The binder, an antibody Fv, covered a largely basic surface of helices and loops on a DUF4248 domain-containing protein from Bacteroides. All structures and outcomes described here were computed, and none was measured in an experiment.

Target sequence: MKHSEFVVKCYNKQELAQIYFPDLTIRASVNKLRRWMRRCKPLMDEILSTDFHPKTKAFFVREVRLITYYLGKPGDL

Starting design: VH: EVQLVQSGAEVKKPGESLKISCKGSGYDFTHYLIGWVRQMPGKGLEWMGMIVIKKGKAYYSEKFKVQVTISADKSISTAYLQWSSLKASDTAMYYCARYEYDDFTYLDYWGQGTLVTVSS VL: DIVMTQTPLSLSVTPGQPASISCRSSQSLLDSDGFTYLHWYLQKPGQSPQLLIYEVSNRFSGVPDRFSGSGSGTDFTLKISRVEAEDVGVYYCMQSLDDPDTFGQGTKVEIK

Residues were numbered sequentially along each chain; binder residues carry the prefix VH or VL. At the start, CDR-H3 lay against target Arg34 and Arg38, while CDR-H1 and CDR-H2 followed the surface from Lys41 through Asp45 and Leu48 into the loop around Pro54. Aspartates in VL paired with target Lys13, Arg34, Lys55 and Lys57. Each step made one mutation in the parent, the best design up to that point.

Versus the starting design, mutating VH tyrosine 101 to aspartate was predicted to weaken binding. This CDR-H3 tyrosine had rested against target Arg38 and hydrogen-bonded to it through its own backbone. The variant could not be placed reliably, but the result suggested that a charge complementary to arginine was no substitute for the tyrosine side chain.

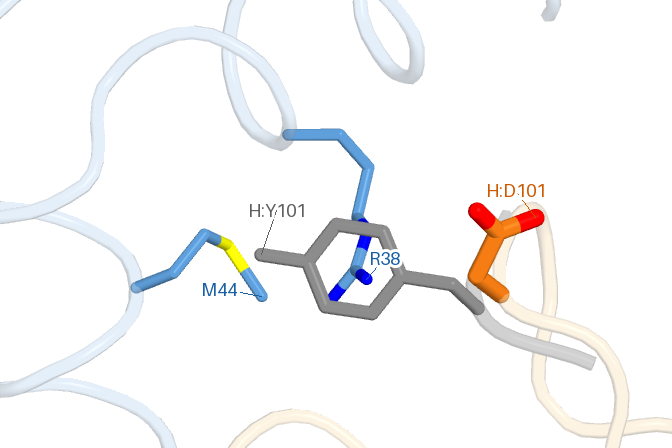
VH tyrosine 101 (gray) to aspartate (orange), with target Arg38 and Met44 (blue). Throughout, dashed lines are the polar contacts of just the one model drawn; a bond that most other predictions lack is treated as absent in the text.

The modelled interaction of the VL tyrosine 37 to glutamate variant lost strength against the parent. The tyrosine, in CDR-L1, had formed a hydrogen bond with target Arg34. No dependable structure emerged for the glutamate, which may have been too short to take its place or ill suited to an already acidic loop.

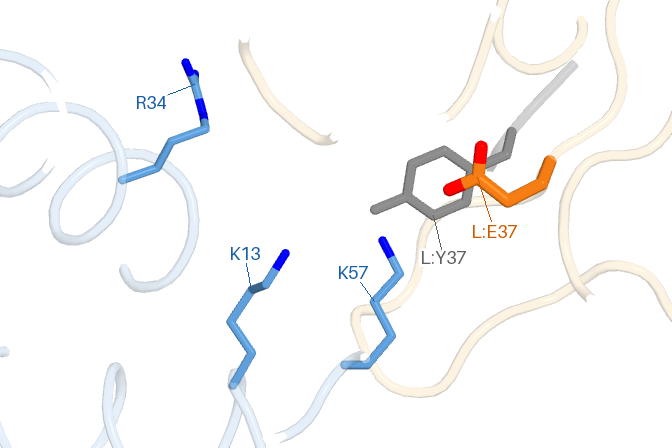
VL tyrosine 37 to glutamate, with target Lys13, Arg34 and Lys57.

With VL aspartate 101 mutated to lysine, the Fv was predicted to be an inferior binder. This CDR-L3 aspartate had formed a salt bridge with target Lys55. Reversing the charge probably replaced attraction with repulsion, although the variant's binding geometry remained uncertain.

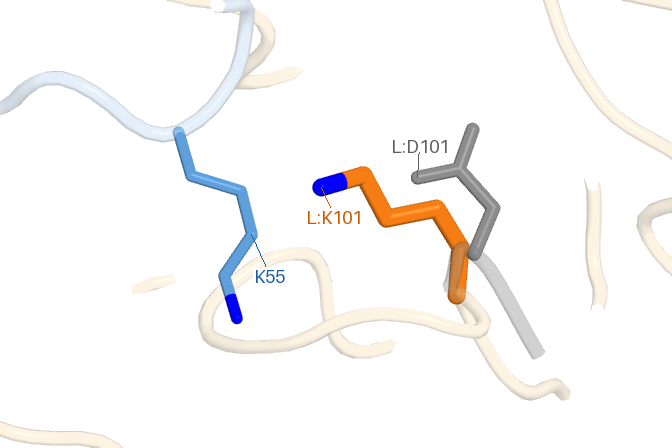
VL aspartate 101 to lysine, with target Lys55.

Compared with the parent, the VL aspartate 101 to threonine variant was expected to bind worse. It too lacked a reliable pose. Threonine would neither repel target Lys55 nor form a salt bridge with it, so the two substitutions together implied that the negative charge itself was useful.

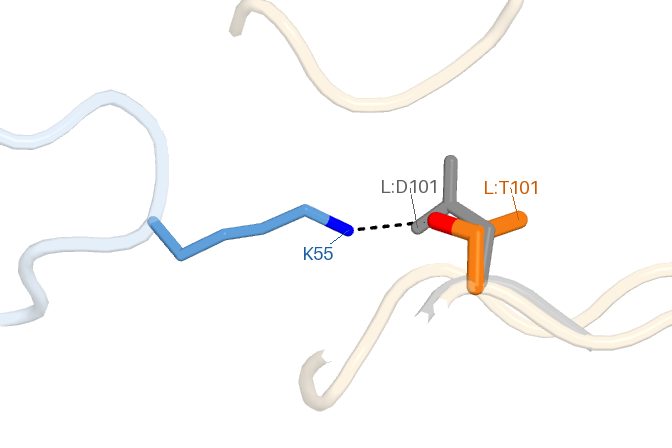
VL aspartate 101 to threonine, with target Lys55.

The computed interaction of the VH aspartate 102 to proline variant kept roughly the parent's strength. In CDR-H3, a backbone hydrogen bond to target Arg38 gave way to packing against Arg38 and Met44. Elsewhere, VL Glu55 gained a salt bridge with target Arg34, and VL Asp99 lost its hydrogen bond to target His53. These changes apparently balanced, and the starting design remained the parent.

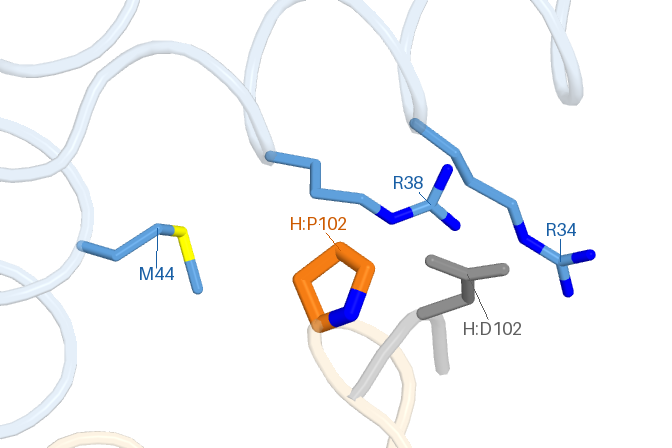
VH aspartate 102 to proline, with target Arg34, Arg38 and Met44.

With VH lysine 55 mutated to asparagine, the Fv was predicted to be a far superior binder. The CDR-H2 lysine had lain against target Ser49 and Thr50 and hydrogen-bonded to the Thr50 backbone. Asparagine stayed against Ser49 and bonded to the backbones of both Leu48 and Thr50. Its short amide seemed well suited to this helix end, where backbone groups are often left without partners. VH Lys57 also gained a salt bridge with target Asp51, while VH Val52 left target Pro54 and VH Asp103 lost its salt bridge with target Lys13. This variant became the parent.

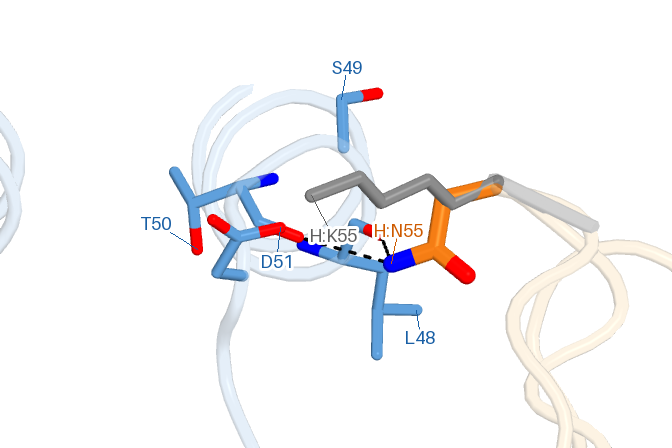
VH lysine 55 to asparagine, with target Leu48, Ser49, Thr50 and Asp51.

Versus the new parent, VL aspartate 33 to glutamate gave poorer predicted binding. The CDR-L1 aspartate had formed salt bridges with target Lys13 and Arg34, whereas glutamate retained only the packing against Val30. Hydrogen bonds from VL Ser32 to target Gln14 and from VL Tyr37 to target Arg34 also disappeared. Because the charge was unchanged, the extra methylene probably disturbed the fit of the loop.

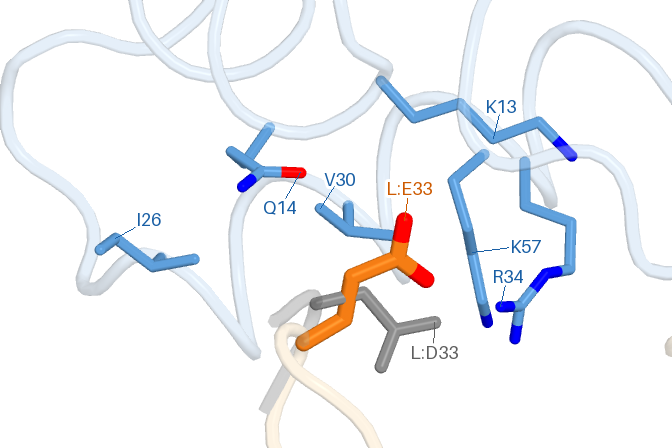
VL aspartate 33 to glutamate, with target Lys13, Gln14, Val30 and Arg34.

The modelled interaction of the VH asparagine 55 to methionine variant was far weaker than the parent's. Methionine lay along target Ser49, Thr50 and Asp51 but gave up the hydrogen bonds to the Leu48 and Thr50 backbone. Nonpolar contact appeared to be a poor exchange for those bonds.

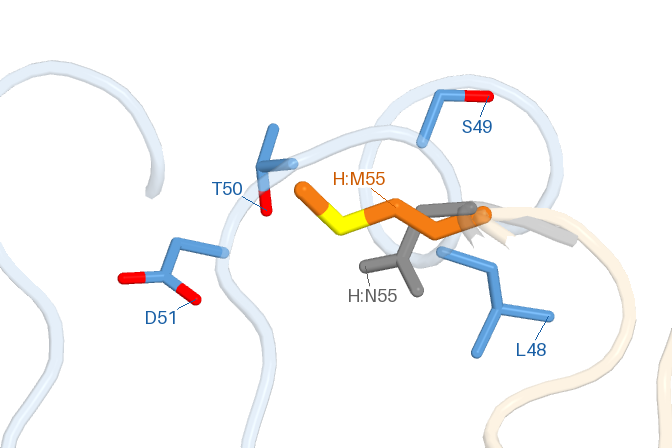
VH asparagine 55 to methionine, with target Leu48, Ser49, Thr50 and Asp51.

With VH tyrosine 101 mutated to phenylalanine, the Fv was expected to be a poorer binder. The ring still met target Arg38 and also reached Met44, but the tyrosine's hydrogen bonds with Arg38, including that to the target backbone, were gone. A new salt bridge between VH Asp102 and target Arg38 did not make up the difference, suggesting that the hydroxyl mattered.

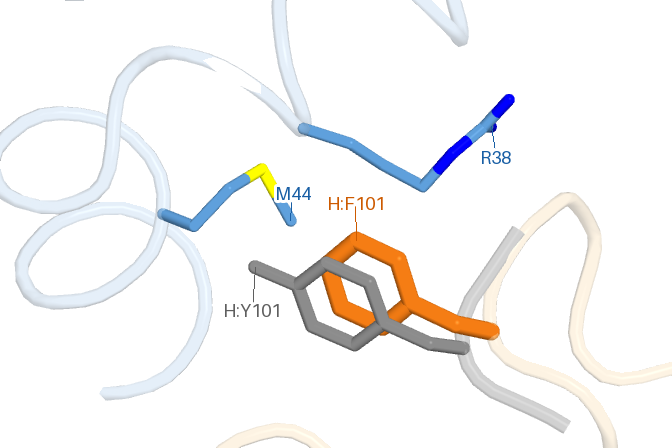
VH tyrosine 101 to phenylalanine, with target Arg38 and Met44.

Relative to the parent, the VL leucine 97 to glycine variant was predicted to bind about equally well. The CDR-L3 leucine had only grazed target Lys55 and Lys57, so its side chain probably contributed little. Glycine made a backbone hydrogen bond to target Lys57, while VL Asp99 lost its salt bridge with target Lys55. The mutation was not carried forward.

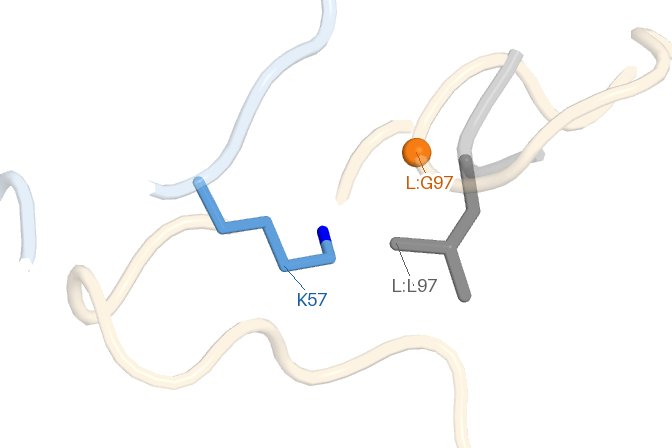
VL leucine 97 to glycine, with target Lys57.

The computed interaction of the VH lysine 54 to isoleucine variant lost a great deal of strength against the parent. This CDR-H2 lysine had paired its charge with target Asp45 while lying against Leu48. The variant gave no trustworthy pose, but loss of the salt bridge was a likely cause, since isoleucine offers only hydrophobic contact.

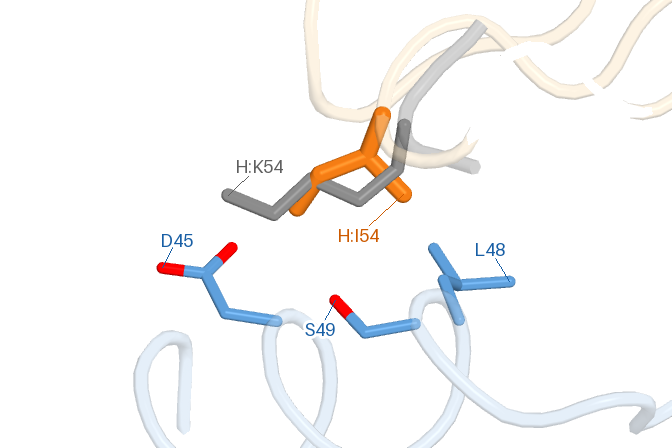
VH lysine 54 to isoleucine, with target Asp45, Leu48 and Ser49.

With VL serine 32 mutated to glutamine, the Fv was predicted to be a roughly equivalent binder. Both residues hydrogen-bonded from CDR-L1 to target Gln14, and the longer side chain added no new contact. The parent kept its serine.

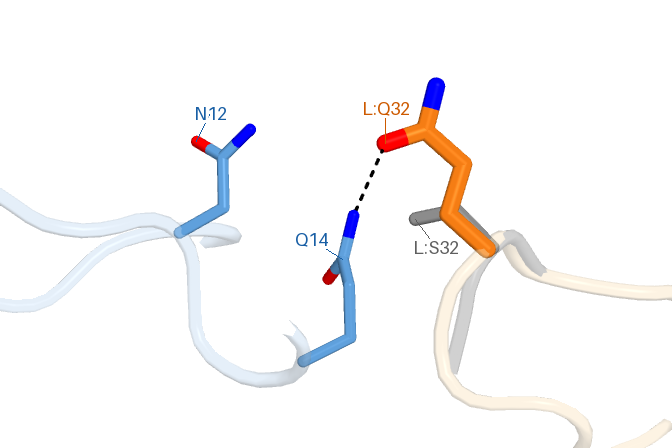
VL serine 32 to glutamine, with target Asn12 and Gln14.

Versus the parent, VH tyrosine 101 to serine reduced the predicted binding strength. Serine scarcely reached target Arg38, losing both the packing and the hydrogen bonds. Taken with the aspartate and phenylalanine variants, this step suggested that the position needed a hydroxyl held out on an aromatic ring.

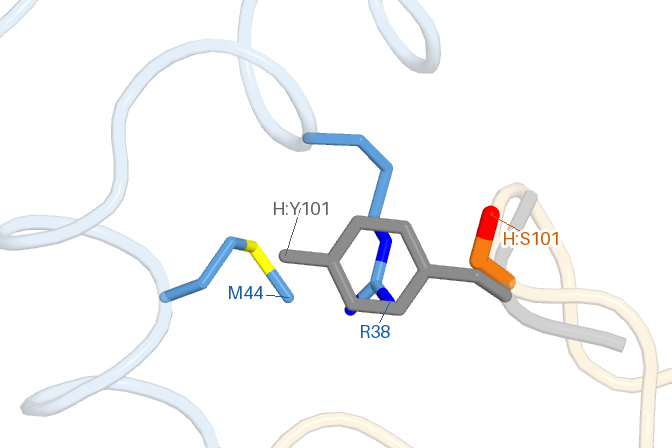
VH tyrosine 101 to serine, with target Arg38 and Met44.

The modelled interaction of the VH histidine 31 to tyrosine variant gained strength over the parent. Like the CDR-H1 histidine, tyrosine sat against target Lys41, Asp45 and Leu48 and hydrogen-bonded to Asp45, though it no longer touched Met44. The salt bridge from VH Asp28 to target Lys41 and the hydrogen bond from VL Tyr37 to target Arg34 were also lost. The larger ring may have fitted the helix face better, but the contacts did not explain the gain. The variant became the parent.

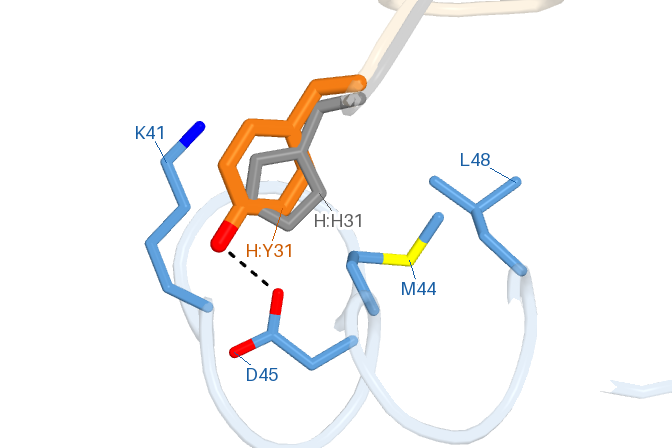
VH histidine 31 to tyrosine, with target Lys41, Met44, Asp45 and Leu48.

With VH phenylalanine 104 mutated to tryptophan, the Fv was expected to be a comparable binder. The CDR-H3 phenylalanine had nestled against target Arg38, Leu48 and Phe52, and tryptophan extended the contact to Met44 and Pro54. This mostly hydrophobic patch accommodated the larger ring without evident benefit, and phenylalanine was retained.

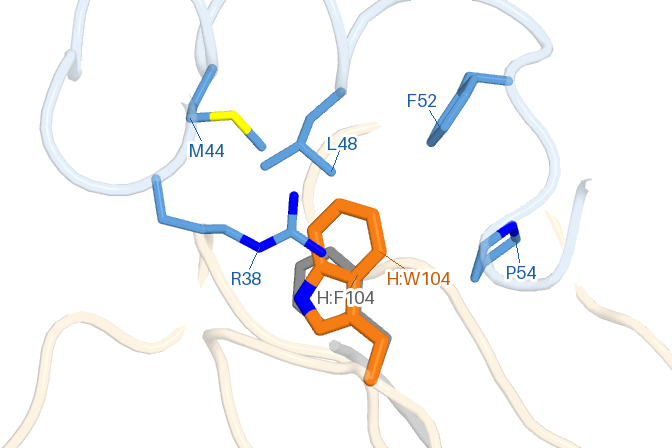
VH phenylalanine 104 to tryptophan, with target Arg38, Met44, Leu48, Phe52 and Pro54.

Compared with the parent, the VH asparagine 55 to tryptophan variant was predicted to bind far worse. Its placement on the target was unresolved. A bulky indole probably could not reproduce the amide's hydrogen bonds to the backbone of target Leu48 and Thr50, in keeping with the methionine result.

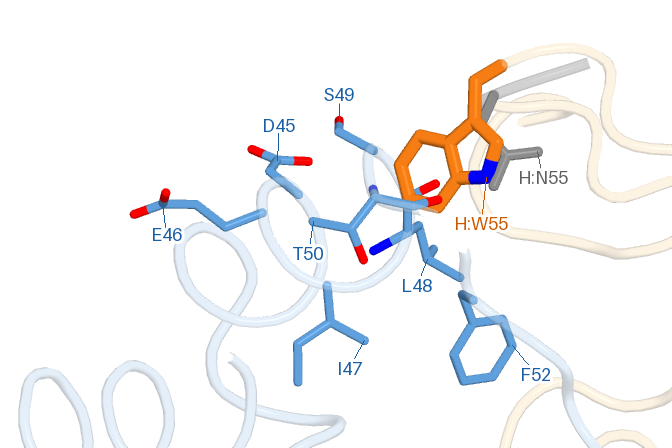
VH asparagine 55 to tryptophan, overlaid on the parent's pose, with target Asp45 through Thr50 and Phe52.

The computed interaction of the VL serine 32 to arginine variant was stronger than the parent's. The hydrogen bond to target Gln14 was replaced by glancing contacts with target Asn12, Gln14, Ile26 and Lys57, and VH Met50 gained packing against target His53. These changes offered no clear explanation for the improvement. The mutation was kept.

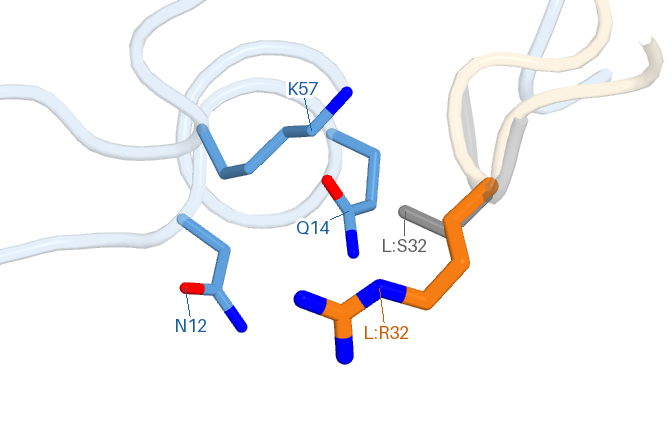
VL serine 32 to arginine, with target Asn12, Gln14 and Lys57.

The best design overall combined VH Tyr31, VH Asn55 and VL Arg32. Its interface was modelled with confidence, and it was predicted to bind far better than the starting design.

Final design: VH: EVQLVQSGAEVKKPGESLKISCKGSGYDFTYYLIGWVRQMPGKGLEWMGMIVIKNGKAYYSEKFKVQVTISADKSISTAYLQWSSLKASDTAMYYCARYEYDDFTYLDYWGQGTLVTVSS VL: DIVMTQTPLSLSVTPGQPASISCRSSQSLLDRDGFTYLHWYLQKPGQSPQLLIYEVSNRFSGVPDRFSGSGSGTDFTLKISRVEAEDVGVYYCMQSLDDPDTFGQGTKVEIK

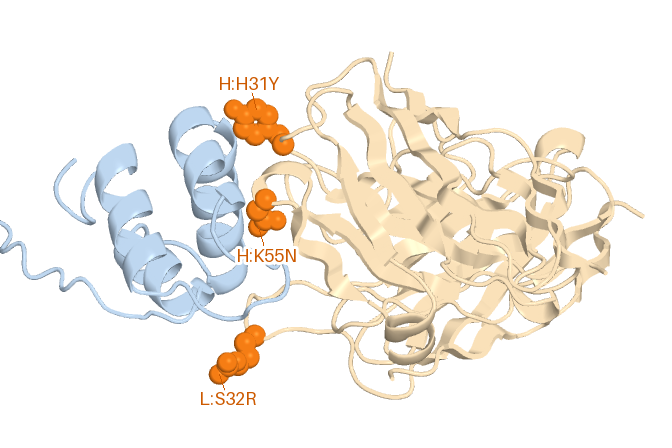
The final complex, with the target in pale blue, the binder in pale orange and side chains that differ from the start as orange spheres.

The predictions most strongly favored specific polar contacts from CDR-H2: a short amide at VH 55 for the backbone of target Leu48 and Thr50, and a lysine at VH 54 for target Asp45. They also favored tyrosine at VH 31 against the Asp45 helix and at VH 101 against target Arg38, while either phenylalanine or tryptophan at VH 104 covered the hydrophobic patch. In VL, they preferred aspartate at position 101, opposite target Lys55, along with aspartate at 33, tyrosine at 37 and, for unclear reasons, arginine at 32. VH 102 and VL 97 tolerated the substitutions tried. The predictions disfavored hydrophobic replacements at VH 54 and 55 above all, followed by removing the ring or hydroxyl at VH 101, neutralizing or reversing the charge at VL 101, and lengthening the acid at VL 33. Even on this basic surface, exchanging an interface tyrosine for an acidic residue lowered predicted binding.